An arginine lay at the centre of the binding site on this target, a ChsH2 C-terminal OB-fold domain-containing protein from Pseudoteredinibacter. The binder was a nanobody, and both chains are numbered sequentially here, without an antibody numbering scheme.

Target sequence: MVGQSINGHGPWAEYQQRLNAGQFCIQQGGNGDYFFYPRVNVPAQGGTDWQWVEASGRASIYSLSRIPQRPERGGDYYVAIVELAEGPRLMSQLRLNLDAQPQIGDSVLAIIEQKEDADALLVFQHGEVA

Starting nanobody: DVQLQESGGGSVQAGGSLTLSCTASGLISSSNTMGWYRQAPGKERELIATITSSGVAPYKDSVQGRFIITRDNTGDNTKSTVTLQMNRLKPEDTAVYYCNTYVMRGAKETWGQGTRVTVSS

In silico complex, binder last:
Amino acid sequence: MVGQSINGHGPWAEYQQRLNAGQFCIQQGGNGDYFFYPRVNVPAQGGTDWQWVEASGRASIYSLSRIPQRPERGGDYYVAIVELAEGPRLMSQLRLNLDAQPQIGDSVLAIIEQKEDADALLVFQHGEVA
Amino acid sequence: DVQLQESGGGSVQAGGSLTLSCTASGLISSSNTMGWYRQAPGKERELIATITSSGVAPYKDSVQGRFIITRDNTGDNTKSTVTLQMNRLKPEDTAVYYCNTYVMRGAKETWGQGTRVTVSS
């Protein structure tokens, strides 16, 4: 699962600790580009010249798949690749409003779901348009 | 509850500048984001700029280089003011501009009432 942590070491663990505290953080390299999934080295450039930054949580649907699931387990759900306003793409489950028909290009917003005694989960909600 | 107060809209000729302001109060988390959306007549609302409490500010390509979003986080982010400096305005920038706040834990989104910007040719 993307975003799950393995104890308190390395960039994945730090990402998860921040997510558990209610912060969705991504990495920004010294060249100013943003990247996600957490890594030790800056993509393409290499090296460790990067910093954590808070992401806006605002994104759009890049690709979309419906996953069948039995009703007793919650019914069908959607998995998407979303593109963050900052540029990086990531895979996530979608949360839908009633009667939503998600489409590629639709706006979505990050949600941090926290269960007691469990790591927080990053998912995306199909965003409201007024 | 979060409350938003927007100002700064109006009419300007093409090539001109305007500054929009939005003050958010009652923020419940330091990990909030603020942003500006716009909705032109007959079009869907679109995100044009967003800014986090730490100052990260991605822009929509159509406004990159012309619009500047800045944020003043007085105190611990329980009250924040965001400004949108709009330069080299074009008739295509005519829209209602909406300030927005969002907090990811709890999925709490608040919208301003909108401020109209009209750019005449």
């Amino acid at each position: 699962m993307v975003g799950q942590s393995i104890n308190g070491h390395g960039p994945w663990a730090e990402y998860q600790q921040r997510l558990n505290a209610g912060q969705f953080c991504i990495q920004q390299g010294g060249n100013g580009d943003y990247f996600f999934y957490p890594r030790v080295n800056v993509p393409a450039q290499g090296g460790t010249d990067w910093q954590w930054v808070e992401a806006s949580g605002r994104a759009s649907i890049y690709s979309l798949s419906r996953i069948p699931q039995r009703p007793e387990r919650g019914g069908d759900y959607y998995v998407a690749i979303v593109e963050l306003a900052e540029g990086p793409r990531l895979m996530s489950q979608l949360r839908l409003n009633l009667d939503a028909q998600p489409q590629i290009g639709d706006s979505v917003l990050a949600i941090i779901e926290q269960k007691e005694d469990a790591d927080a989960l990053l998912v995306f909600q199909h965003g409201e348009v007024a | 509850d979060v409350q938003l107060q927007e100002s700064g809209g109006g009419s300007v000729q093409a090539g001109g500048s305007l500054t929009l302001s939005c003050t958010a109060s009652g923020l419940i988390s330091s990990s909030n984001t603020m942003g500006w959306y716009r909705q032109a007549p007959g079009k869907e609302r679109e995100l044009i700029a967003t800014i986090t409490s730490s100052g990260v500010a991605p822009y929509k390509d159509s406004v990159q280089g012309r619009f500047i979003i800045t944020r003043d986080n007085t105190g611990d982010n329980t009250k924040s003011t965001v400004t949108l400096q709009m330069n080299r305005l074009k008739p295509e920038d005519t829209a209602v501009y909406y300030c927005n706040t969002y907090v990811m834990r709890g999925a709490k989104e608040t919208w301003g009432q909108g401020t109209r910007v009209t750019v005449s040719s």

That arginine, Arg58, was surrounded by the binder's Thr33 in CDR1, Thr50 in CDR2, Asn100 in CDR3, and framework residues Tyr37 and Leu47. CDR2 also met target Glu54, while CDR3 lay along the target strand from Leu109 to Ile112. All structures and effects described here came from prediction, and none was measured. Each variant was made from the best design so far, called the incumbent.

## Variant 1

Ser53→Gln replaced a CDR2 serine hydrogen-bonded to target Glu54, and Gly106→Pro replaced a CDR3 glycine that grazed target Ile112. Following these mutations, the target was predicted to be bound far worse than by the starting design. The binder could not be placed reliably, so no contacts explained the loss.

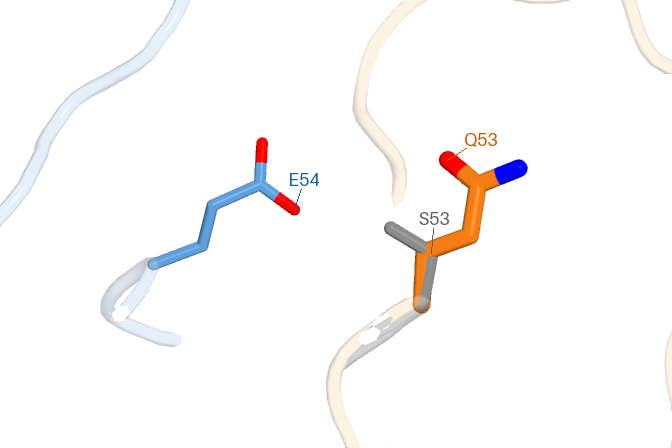
Ser53→Gln beside target Glu54, overlaid on the earlier pose, with the old side chain gray, the new one orange and the target blue. Here and below, any dashes link polar atoms that lie close in one sampled model; the discussion ignores those that don't recur across predictions.

## Variant 2

Thr33→Ser changed a residue hydrogen-bonded to target Arg58 and the backbone of target Ser56; Val103→Asn changed a CDR3 residue with no lasting contact. Incorporating both boosted predicted affinity, and this became the incumbent. Ser33 kept the threonine's contacts, suggesting that the methyl group was dispensable, and Asn103 stayed off the target. Binder Glu109 gained contact with target Leu109, though binder Ser31 and Ser53 lost hydrogen bonds. The contacts did not clearly explain the gain.

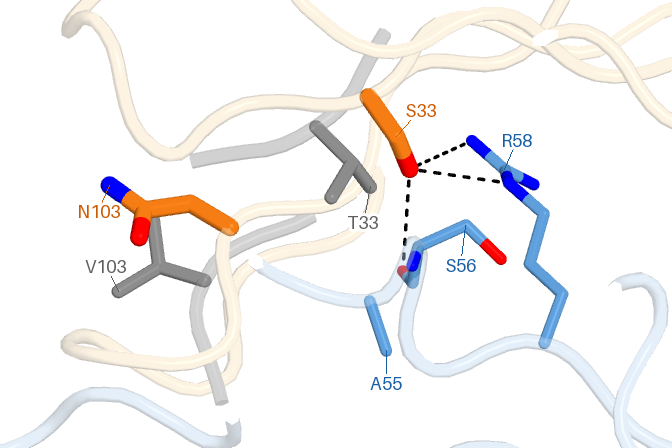
Thr33→Ser and Val103→Asn, with target Ala55, Ser56 and Arg58.

## Variant 3

In CDR3, Arg105→Leu removed a side chain that brushed target Gly22 and Gln23, and Glu109→Arg reversed the charge of one resting on target Leu109. On this prediction, the pair made binding far weaker. No dependable complex emerged, though placing a positive charge near target Arg58 may have been costly.

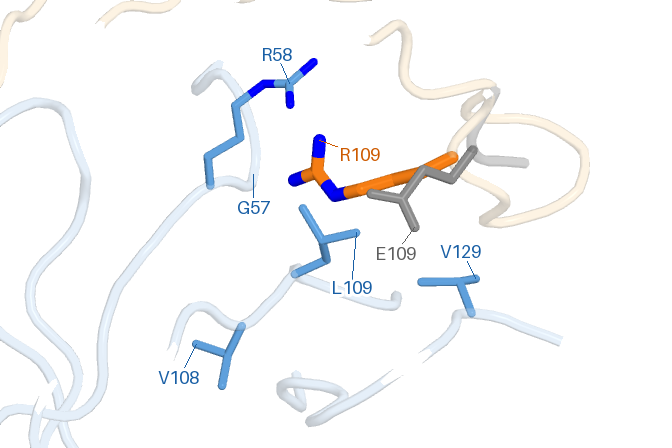
Glu109→Arg overlaid on the earlier pose, near target Arg58, Leu109 and Val129.

## Variant 4

Thr52→Asn and Pro58→Phe altered CDR2, where the threonine lay against target Ser56 and the proline against target Ala85 and Glu86. Arg105→Tyr accompanied them, near target Gly22. Modelled binding was far worse than the incumbent's. Asn52 bonded to the backbone of target Glu54, Phe58 kept the proline's partners, and Tyr105 reached target Gln114. Binder Thr50, however, lost its hydrogen bond to target Arg58, so the larger side chains may have disturbed the central fit.

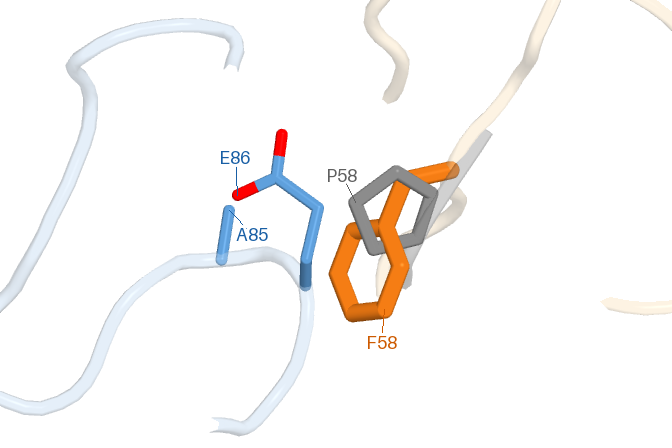
Pro58→Phe beside target Ala85 and Glu86.

## Variant 5

Ser33→Thr restored the methyl group beside target Ser56 and Arg58, and Val56→Leu lengthened a CDR2 residue lying on target Tyr34. Incorporating them reduced predicted affinity. Thr33 made the same contacts as serine, but Leu56 only skimmed target Tyr34 and Glu54, perhaps because it fitted that surface less neatly than valine.

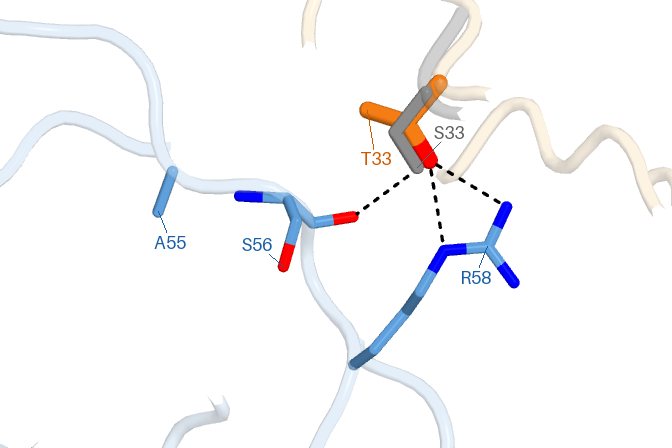
Ser33→Thr with target Ala55, Ser56 and Arg58.

## Variant 6

Ser33→Val removed the hydroxyl facing target Ser56 and Arg58, Asn103→Val reverted a noncontacting position, and Arg105→Tyr changed the light contact with target Gly22 and Gln23. The computed result was much weaker binding, with no trustworthy placement. Valine's side chain cannot hydrogen-bond, which offered a plausible but unisolated cause.

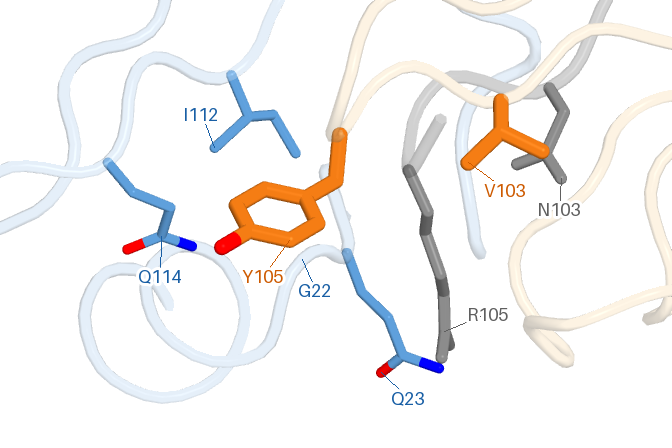
Arg105→Tyr and Asn103→Val, with target Gly22, Gln23, Ile112 and Gln114.

## Variant 7

Gly35→Ser in CDR1 and Thr101→Gly in CDR3 changed residues at the fringe of target Arg58, alongside Arg105→Tyr near target Gly22. Afterwards, the target was predicted to be bound less well than by the incumbent. Ser35 hydrogen-bonded to Arg58, Gly101 made no stable contact, and Tyr105 lay against target Gly22 and Gln114. Binder Ser33 lost its backbone bond to Arg58 and binder Thr50 its packing there, so the new bond may have come at the expense of existing contacts.

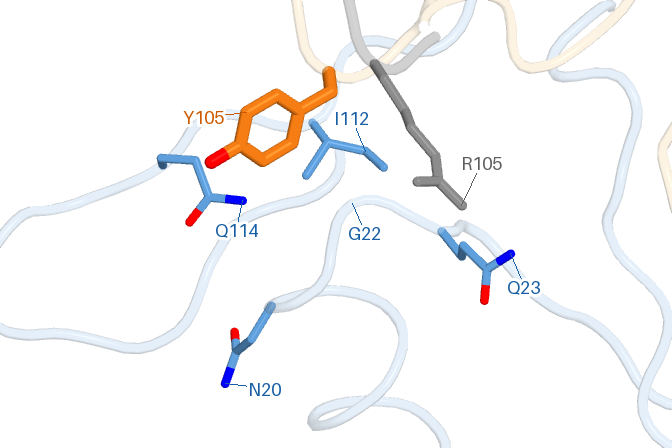
Arg105→Tyr among target Gly22, Gln23 and Gln114.

## Variant 8

Thr50→Ser trimmed a residue bonded to target Arg58. Tyr102→Ser removed a CDR3 side chain that covered target Leu109, Ala110 and Val129 and bonded to the Ala110 backbone. Together they sharply reduced expected affinity. The binder's position became uncertain, plausibly because serine could not cover that hydrophobic surface.

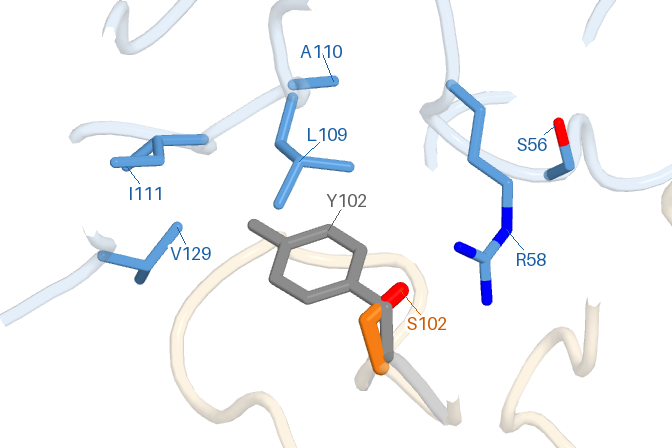
Tyr102→Ser overlaid on the earlier pose, with target Leu109, Ala110 and Val129.

## Variant 9

Gly35→Leu added bulk at the edge of target Arg58, and Tyr102→Phe took the hydroxyl from the ring on target Leu109 and Ala110. On this prediction, binding became far weaker. Leu35 found no lasting partner, while Phe102 lay on target Gly57 and Leu109 without the Ala110 bond. Binder Ser33 lost its bonds to Arg58, suggesting that leucine crowded the arginine's surroundings.

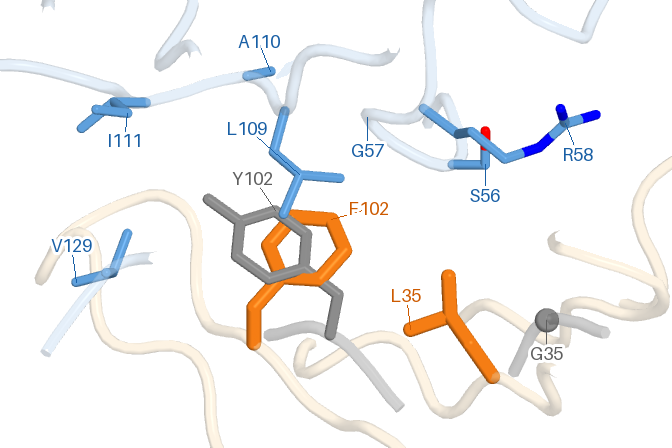
Tyr102→Phe and Gly35→Leu, with target Gly57, Arg58, Leu109 and Ala110.

## Variant 10

Ser33→Lys and Thr50→Ser each replaced a hydrogen-bond partner of target Arg58. Following these mutations, modelled binding was worse than the incumbent's. Lys33 formed a salt bridge with target Glu54 but kept only its backbone bond to Arg58, and Ser50 hardly reached the arginine. The new charge pair apparently did not repay the lost hydrogen bonds.

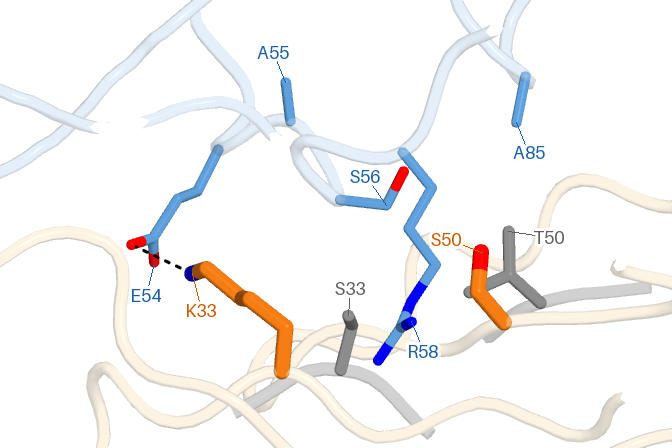
Ser33→Lys and Thr50→Ser, with target Glu54, Ser56 and Arg58.

## Variant 11

Arg105→Gln and Ala107→Gly changed CDR3 residues that sat loosely, the first by target Gly22 and Gln23, the second by target Val129 and Ala130. Incorporating them raised predicted affinity, and both were carried forward. Gln105 settled against Gly22, Gly107 lay near target Ile111 and Gln125, and binder Met104 regained a backbone-to-backbone hydrogen bond with target Ile112 seen in the starting design. Smaller residues may have let the loop sit closer to the strand.

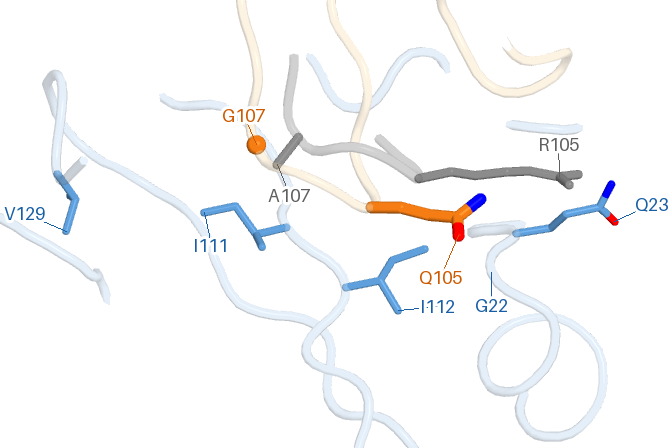
Arg105→Gln and Ala107→Gly, with target Gly22, Ile111 and Ile112.

## Variant 12

Ser33→Ile removed the hydroxyl bonded to target Ser56 and Arg58. Met104→Leu changed a CDR3 side chain spanning target Phe24, Gly57, Ala110 and Ile112. In the prediction, these made binding weaker. Ile33 lost the side-chain hydrogen bonds, and Leu104 kept its backbone bond but packed only against Ala110. Branched leucine probably lacked methionine's flexible reach.

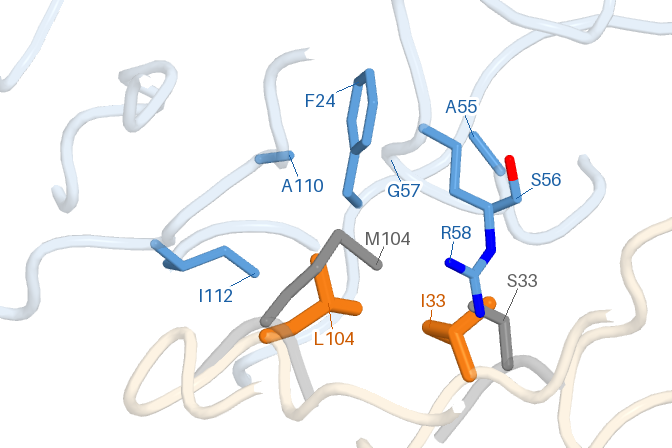
Met104→Leu and Ser33→Ile, with target Phe24, Ser56, Arg58, Ala110 and Ile112.

## Variant 13

Ser31→Leu changed a CDR1 residue close to target Gly22 and Glu54, Gly35→Ala added a methyl group near target Arg58, and Thr52→Ser trimmed a residue lying on target Ser56. The target was predicted to be bound better, making this the new incumbent. Leu31 had no persistent contact, Ala35 rested against Arg58, and Ser52 bonded to the Glu54 backbone. Binder Ser53 and Ser54 also gained hydrogen bonds to that glutamate. Alanine may have filled a small gap while serine let CDR2 settle, though no mutation was tested alone.

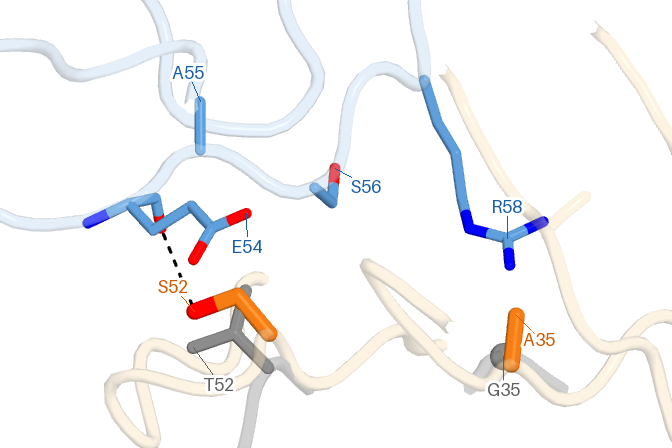
Thr52→Ser and Gly35→Ala, with target Glu54, Ser56 and Arg58.

## Variant 14

Asn32→Asp put a charge on a CDR1 residue bordering target Gly22 and Glu54, and Ser53→Thr added a branch to a serine bonded to Glu54. Incorporating both greatly reduced computed affinity and left no reliable binding geometry. Repulsion between the aspartate and the glutamate was one possible cause, crowding at binder position 53 another.

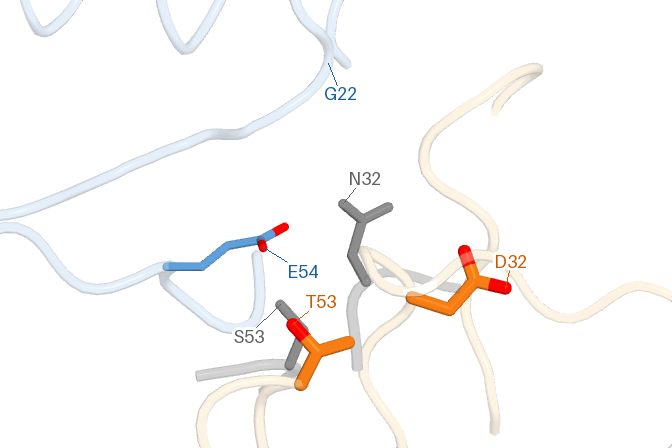
Asn32→Asp and Ser53→Thr overlaid on the earlier pose, with target Gly22 and Glu54.

## Variant 15

Ser33→Asn enlarged the partner of target Ser56 and Arg58, and Thr101→Gln lengthened a residue just within reach of Arg58. On this prediction, the pair weakened binding. Asn33 kept serine's contacts and Gln101 remained marginal. Yet binder Thr50 lost its bond to Arg58 and binder Val56 left target Tyr34 and Val53, suggesting that the added bulk shifted CDR2.

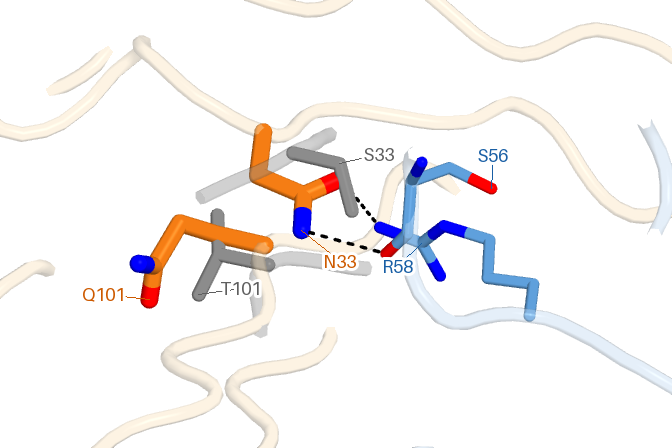
Ser33→Asn and Thr101→Gln, with target Ser56 and Arg58.

## Variant 16

Val56→Glu introduced a charge against target Tyr34 and Val53. Tyr102→Phe changed the tyrosine that by then bonded to both target Gln125 and the backbone of target Ala110. Following these mutations, predicted binding fell below the incumbent's. Glu56 kept valine's partners and added a hydrogen bond to Tyr34. Phe102 still covered the strand but lost the tyrosine's bonds, consistent with a useful role for the hydroxyl.

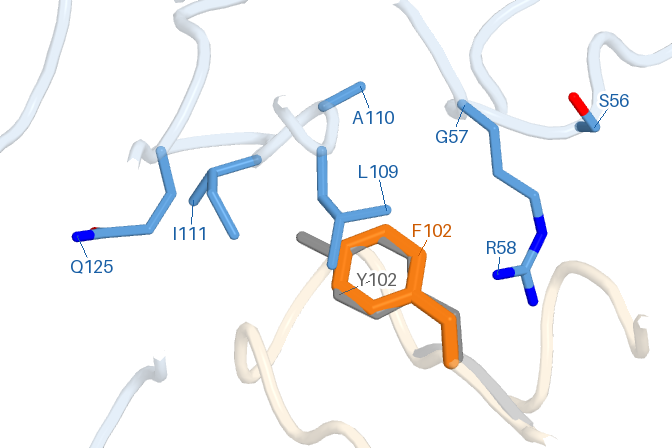
Tyr102→Phe with target Leu109, Ala110, Ile111 and Gln125.

## Variant 17

Ser33→Val removed the hydroxyl serving target Ser56 and Arg58, and Ser52→Thr reverted the residue bonded to the backbone of target Glu54. Incorporating them lowered modelled affinity. Both new side chains lay against Ser56 without serine's hydrogen bonds, although Val33 kept its backbone bond to Arg58. Packing seemed a poor substitute for polar contacts here.

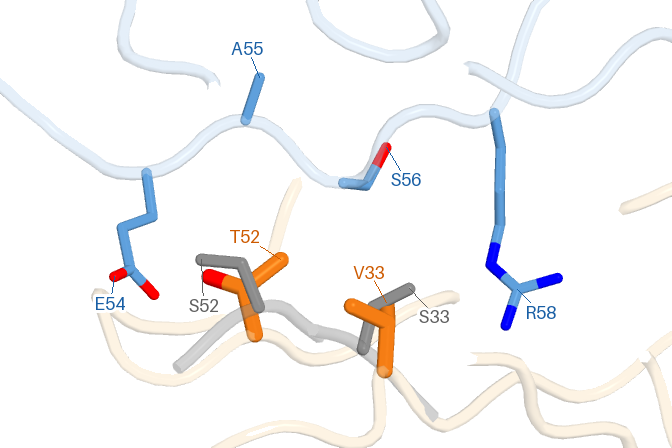
Ser33→Val and Ser52→Thr, with target Glu54, Ser56 and Arg58.

## Variant 18

Ala35→Gly removed the methyl group against target Arg58, Val56→Thr added polarity beside target Tyr34 and Val53, and Met104→Lys replaced the side chain lying on target Phe24, Ala110 and Ile112. On this prediction, binding was far weaker, with no well-defined complex. Forcing a charge into methionine's largely hydrophobic site was a likely contributor.

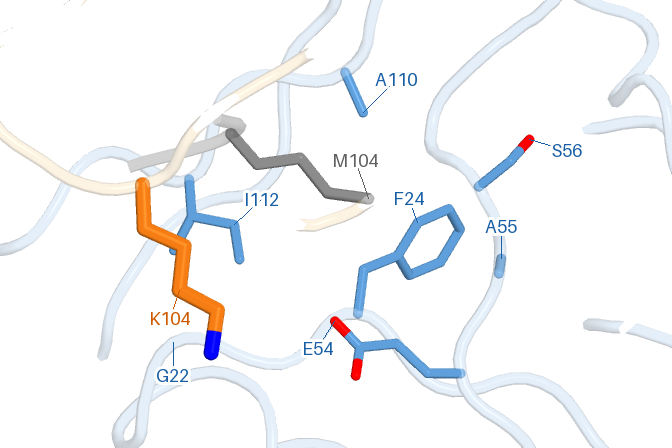
Met104→Lys overlaid on the earlier pose, with target Phe24, Ala110 and Ile112.

## The resulting design

Variant 13 was the best overall, with a confidently modelled interface and far better predicted binding than the start. It carried Ser31→Leu, Thr33→Ser, Gly35→Ala, Thr52→Ser, Val103→Asn, Arg105→Gln and Ala107→Gly.

Final nanobody: DVQLQESGGGSVQAGGSLTLSCTASGLISSLNSMAWYRQAPGKERELIATISSSGVAPYKDSVQGRFIITRDNTGDNTKSTVTLQMNRLKPEDTAVYYCNTYNMQGGKETWGQGTRVTVSS

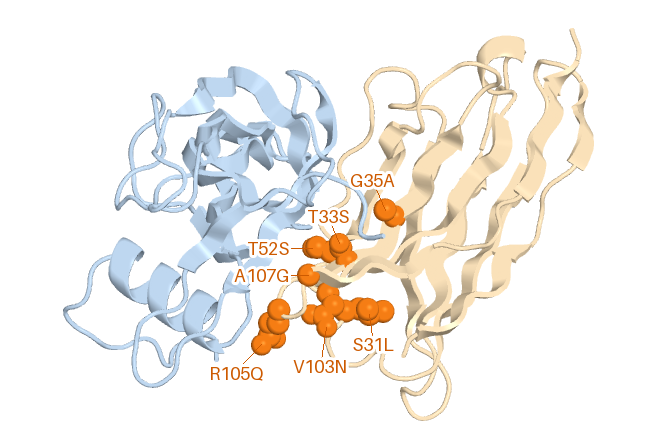
The final complex, with the target pale blue, the binder pale orange and side chains that differ from the start as orange spheres.

## What the target wanted

Because mutations always came in groups, preferences at single positions remained inferences. Around target Arg58, the predictions favored compact binder residues: serine at 33 and threonine at 50 for hydrogen bonding, and alanine at 35 for packing. Binder Tyr37, Leu47 and Asn100 completed that enclosure and were never varied. In CDR2, they favored serines at 52 to 54 facing target Glu54, with valine at 56 against target Tyr34 and Val53.

In CDR3, the favored design used Tyr102 for both its ring and its hydrogen bonds, and flexible Met104 to reach target Phe24 and Ile112, with neutral Gln105 and small Gly107 nearby. The predictions argued against larger or nonpolar residues at binder position 33, bulk at 35, 52 or 53, a negative charge at 32, and a positive one at 104 or 109. They also disfavored variants that gained new contacts while giving up hydrogen bonds to target Arg58.